Fitting a helical minibinder to a putative Se/S carrier protein

The site on this putative Se/S carrier protein-like domain posed a mixed chemical problem. Its strands offered greasy side chains and exposed backbone, while arginines and a glutamate lay close by. A binder had to cover the nonpolar surface without leaving polar groups stranded. All structures and effects on binding here were computational predictions, and none was measured.

The target sequence: MRRKRQYIVLSFASTARAMGWEKECAARGIPGRLIPLPSEITAGCGLGWRMPPEDWQAWQSQLNDAGYDAATPVEQ

The starting binder, 72 residues long: GPSVEEEIEEILEDFYEFAERFKNEAPIKMLMKKFERYVEREARKDPELYEKAKKRLEEIVKEVMEEKRKAQ

Predicted starting complex, target first:
């Protein structure tokens, strides 16, 4: 049984925005990956970006905030 | 933290859920290429585990597309 961990999940208005965000992160080496949006998050599209909270804090000011709708703490 | 095998299994489960959501094979295959990089990243020091996970991604696409075809 896997031990649960804390993450930040970004949600997006569209698949295109989620894919653009993933591309930006891959280009910069920013940790994280695409996930199915958890059911507890009500968003416009079903893709989320999951990353560790410490990485979100480190990178947040450098990323384009207009690319995501919300950042939600989750436990997975 | 989670073992490498547990992380890879989570990645595969997430991909399966994505594959079920999309109607068309082309977007699913595009997403599969991204997930190949996620499993490669987790299995970096274990080539056998990487190849097994990569093969499983391909199998998921085939399984899901077969299910969708039968549901028509």

On the binder's first helix, Glu7, Glu10 and Asp14 paired with target arginines, and Phe18 lay against the target's Leu34, Ile35, Pro36 and Leu47. The second helix met the target's Met19 and Glu22 and the backbone around Gly32 and Leu34. Each variant was built on the best design so far, called the baseline, and compared with it.

The first variant combined P2M and K34I and was computed to bind better than the start. On the binder's second helix, Lys34 had leaned on the target's Met19 and formed a salt bridge with Glu22. Ile34 gave up the charge pair but touched both residues and reached the target's Leu34, plausibly a good use of a greasy side chain. In the binder's opening loop, Met2 only grazed the target's Arg2 and Arg5, where proline had rested. Neither replacement could be credited alone, and both entered the baseline.

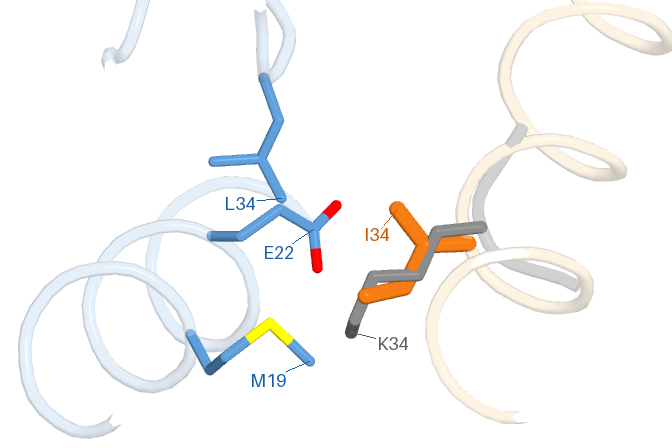
K34I beside the target's Met19, Glu22 and Leu34, with the old side chain in gray, the new one in orange and target residues in blue. In every panel, a dashed line is a polar contact in that particular model; the description keeps to bonds found in a majority of the models.

Once F18L was introduced, the binder became a tighter one in the prediction. Leucine kept the ring's contacts with the target's Ile35, Pro36 and Leu47 but let go of Leu34. A helical turn away, the binder's Phe22 settled onto the target's Gly46 and Leu47, so the smaller side chain may have let the helix seat more comfortably. F18L was carried forward.

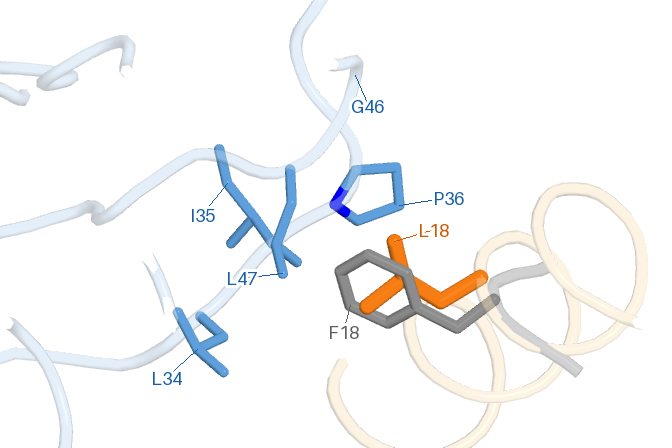
F18L among the target's Leu34, Ile35, Pro36, Gly46 and Leu47.

Next to this baseline, the L18S variant was predicted to bind about equally well. Serine merely brushed the target residues that leucine had covered, and the binder's Leu31 came off the target's Met19. The thinner contacts did not explain the even result. Leu18 stayed.

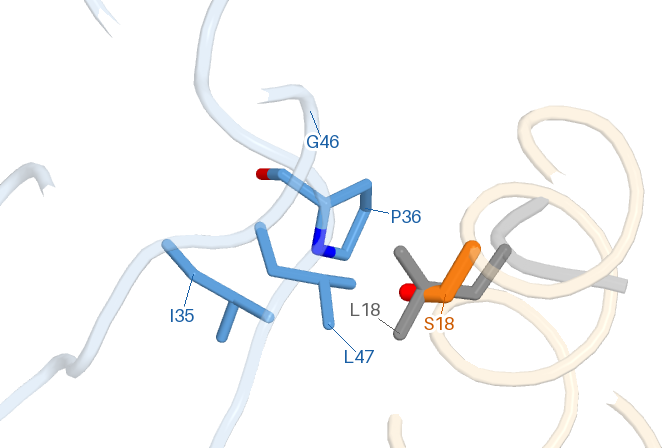
L18S with the target's Ile35, Pro36, Gly46 and Leu47.

The modeled complex suggested that E17D left binding essentially unchanged. Both acids rested on the target's Pro36 from the first helix, so the shorter one apparently reached far enough. The baseline kept Glu17.

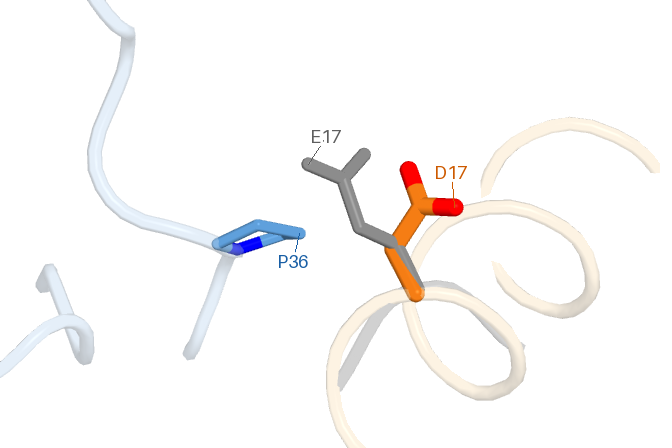
E17D next to the target's Pro36.

For E6Q with L18Y, the computed verdict was an impaired binder. Position 6 had no lasting target contact in either form. Tyr18 held the target's Leu47 but lost Ile35 and Pro36, while the binder's Phe22 slipped off Thr15 and Leu47. A poor fit for the bulky, hydroxyl-bearing ring seemed the likelier cause, though the pair was not separated. Both replacements were dropped.

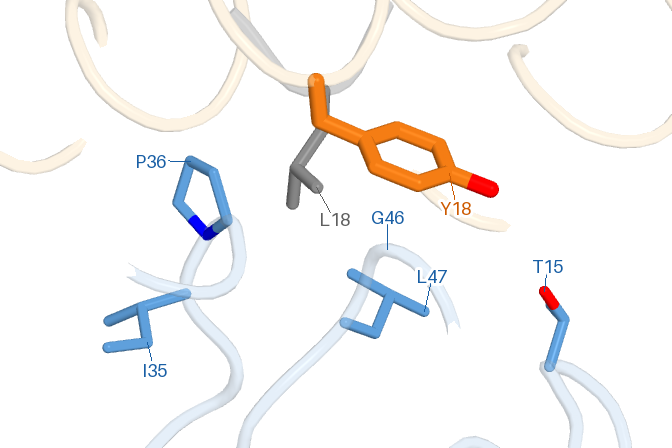
L18Y near the target's Thr15, Ile35, Pro36, Gly46 and Leu47.

R21Y was computed to be flat for binding. The binder's Arg21, on the first helix, had hydrogen-bonded to the backbone of Gly46 in a target loop. Tyrosine preserved a bond there and also lay against Thr15, Gly46 and Leu47, suggesting that the positive charge was dispensable. The added contact brought no clear gain, and Arg21 remained.

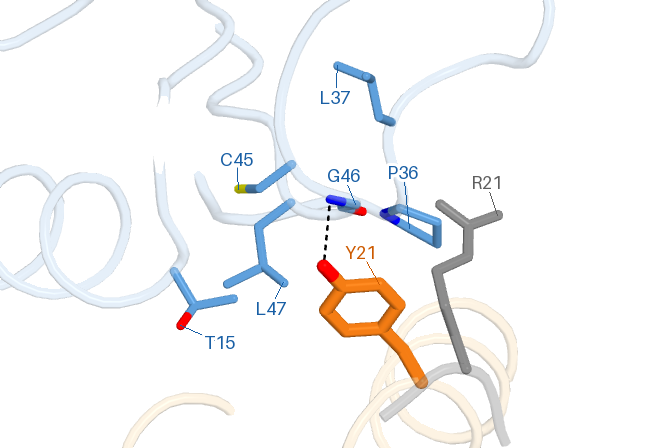
R21Y beside the target's Thr15, Gly46 and Leu47.

With F22L in place, the predicted binding was neither tighter nor weaker. The binder's phenylalanine had covered the target's Thr15, Gly46 and Leu47, whereas leucine only skimmed Thr15, Met19 and Leu47. The ring seemed to contribute less than its contacts implied, but the baseline kept it.

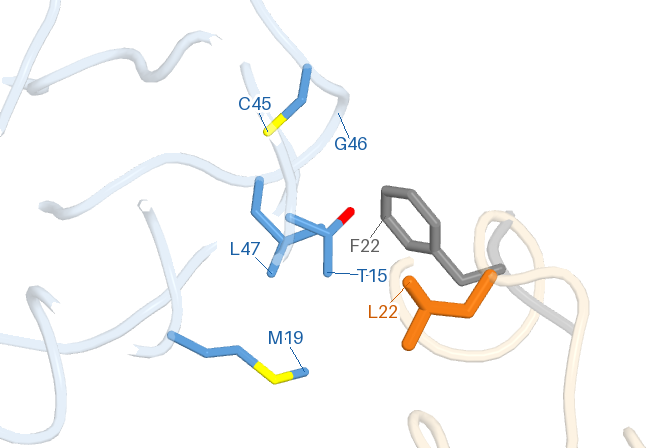
F22L with the target's Thr15, Met19, Gly46 and Leu47.

Against the baseline, the R21N variant was predicted to bind far worse. The bond to the target's Gly46 vanished and the binder adopted a different pose, with Asn21 touching and hydrogen-bonding to the target's Gln76. Asparagine may have been too short to hold the original loop. It was discarded.

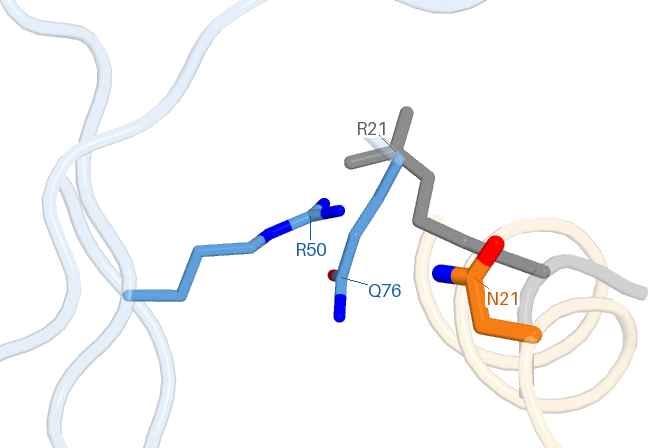
R21N near the target's Arg50 and Gln76, with the old binder laid onto the new pose.

Modeling suggested that L18Q loosened binding. Like tyrosine, glutamine retained only the target's Leu47, and the binder's Phe22 lost Gly46 and Leu47. A polar group reaching into this greasy patch may have been disruptive in a way that little serine was not. Leu18 was retained.

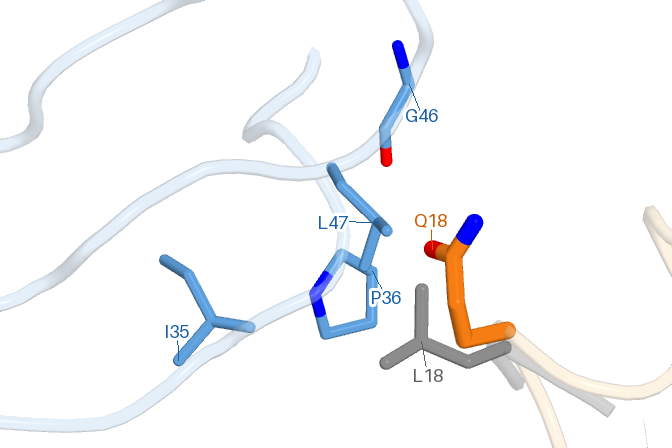
L18Q facing the target's Ile35, Pro36, Gly46 and Leu47.

The variant carrying L18I and R21M came out as a greatly impaired binder in the calculation. The pose changed, putting Ile18 against the target's Arg33, Ile35 and Arg50, and Met21 against Gln76. Isoleucine branches close to the backbone and methionine cannot donate arginine's hydrogen bond, so either could have unsettled the helix. Neither was kept.

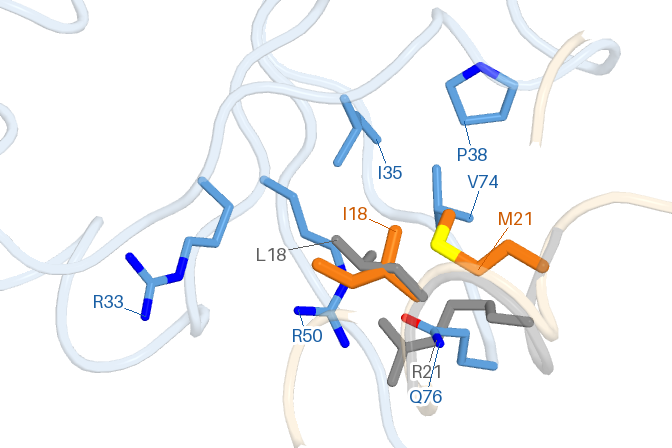
L18I and R21M with the target's Arg33, Ile35, Arg50 and Gln76, the old binder laid onto the new pose.

R21E was computed to be negative for binding. Glutamate found no stable partner on the target, and the binder's Phe22 also left Gly46. A carboxylate cannot donate a hydrogen bond to backbone oxygen, which may be why it failed to hold the loop. The baseline stood.

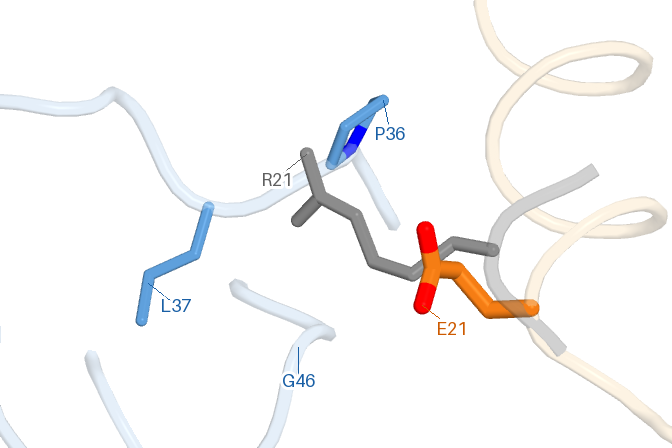
R21E near the target's Pro36, Leu37 and Gly46.

After F22V, the modeled binder was about as tight as before. Valine lost the ring's contacts with the target's Thr15, Gly46 and Leu47, while the binder's Leu18 picked up the target's Leu34. Position 22 again looked forgiving, and the replacement was not adopted.

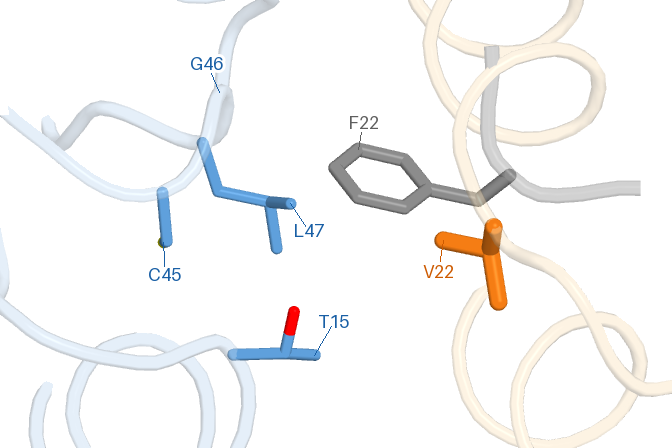
F22V beside the target's Thr15, Gly46 and Leu47.

Compared with the baseline, the E6L and E7Q variant was expected to bind equally well. Position 6 still made no lasting contact, and Gln7 surrendered the glutamate's salt bridge to the target's Arg5. That charge pair at the start of the first helix apparently mattered little. Both glutamates stayed.

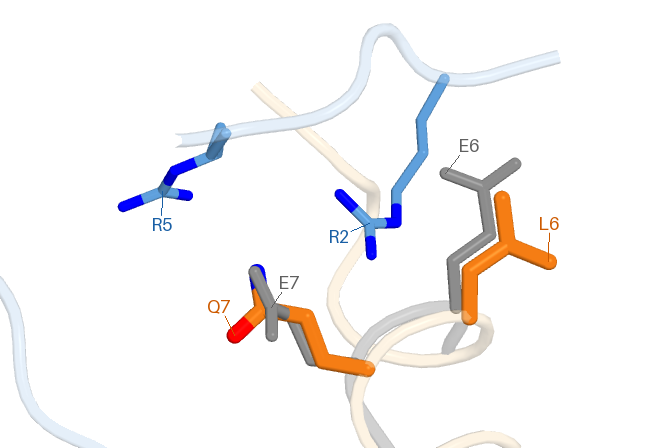
E7Q and E6L with the target's Arg2 and Arg5.

The model suggested that F22L with P27I did not appreciably change binding. This time Leu22 had no consistent target contact. In the loop between the binder's helices, Ile27 lightly touched the target's Thr15 and Met19, which proline had not engaged. The outcome matched F22L alone, and the pair was set aside.

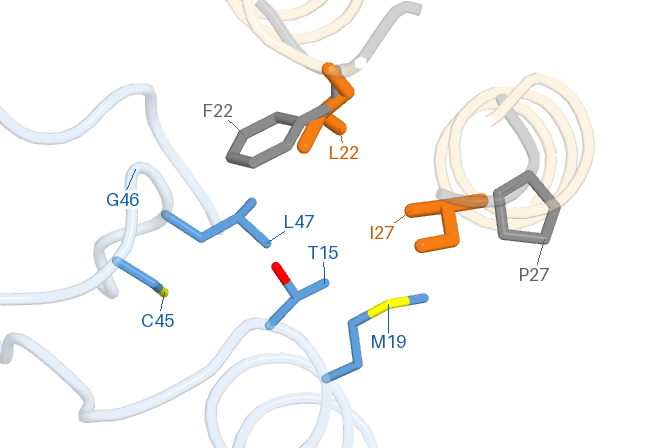
F22L and P27I near the target's Thr15, Met19, Gly46 and Leu47.

For E17Y with F35M, the predicted verdict was a much weaker binder. Tyr17 scarcely met the target's Pro36, where glutamate had rested. On the second helix, Met35 loosened the hold that phenylalanine had on the target's Leu34, and the binder's Tyr38 stopped packing there too. Phe22 also left the target's Gly46 and Leu47. Packing thus eroded along both helices, but the blame could not be divided. Both replacements were rejected.

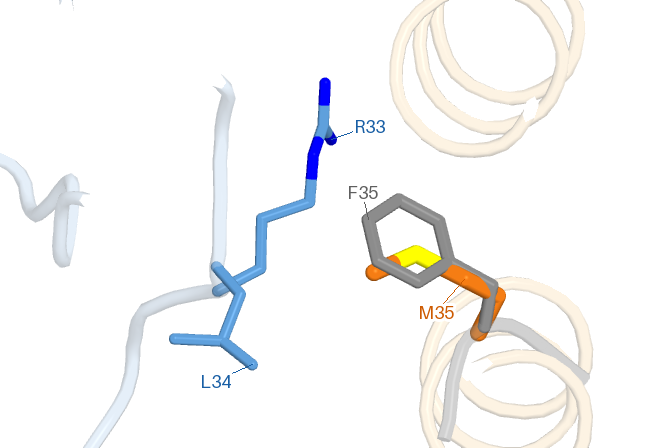
F35M beside the target's Arg33 and Leu34.

R21L with F35Q was computed to be roughly neutral for binding. Leu21 lost the hydrogen bond but still lay against the target's Gly46, so staying on that loop may have mattered more than the bond itself. Gln35 only brushed the target's Leu34, much as methionine had, suggesting that this loss alone did not explain the previous variant's fall. The baseline was unchanged.

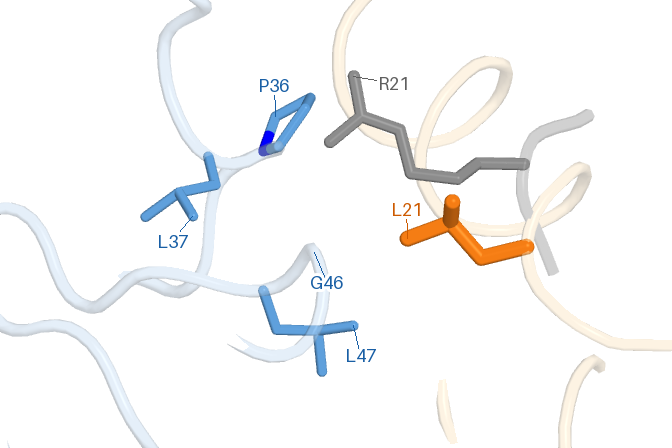
R21L with the target's Pro36, Leu37, Gly46 and Leu47.

The best design overall carried P2M, F18L and K34I. It was predicted to bind better than the start, with a confidently modeled interface.

Its sequence: GMSVEEEIEEILEDFYELAERFKNEAPIKMLMKIFERYVEREARKDPELYEKAKKRLEEIVKEVMEEKRKAQ

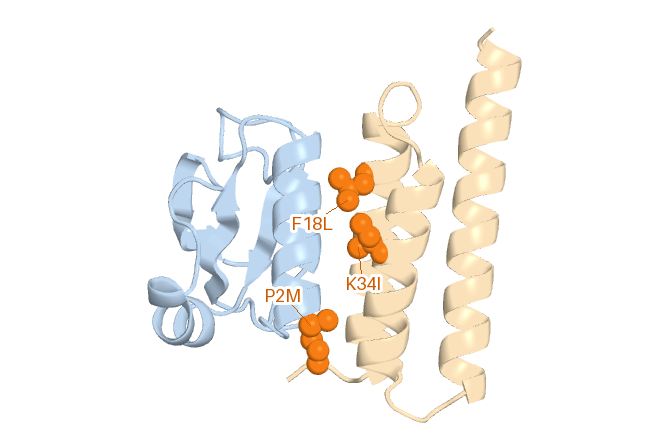
The final complex, with the target in pale blue, the binder in pale orange and the side chains that differ from the start as orange spheres.

The predictions favored a medium-sized nonpolar side chain at binder position 18, with leucine covering the target's Ile35, Pro36 and Leu47. Serine was tolerated and phenylalanine did less well. At position 21 they favored staying in touch with the target's Gly46, as arginine, tyrosine and leucine did. Isoleucine at 34 suited the patch around the target's Met19 and Leu34, though it was only tried alongside Met2.

Around this core, the binder's Glu10 and Asp14 paired with the target's Arg33, Glu10 also with Arg50, and Arg37 with Glu22. The binder's Tyr38 and Arg41 hydrogen-bonded to target backbone. These positions were never varied, so their importance remained an inference, while positions 6, 7 and 22 appeared permissive. The predictions argued against glutamine at 18, asparagine or glutamate at 21, and the pairs E6Q with L18Y, L18I with R21M, and E17Y with F35M.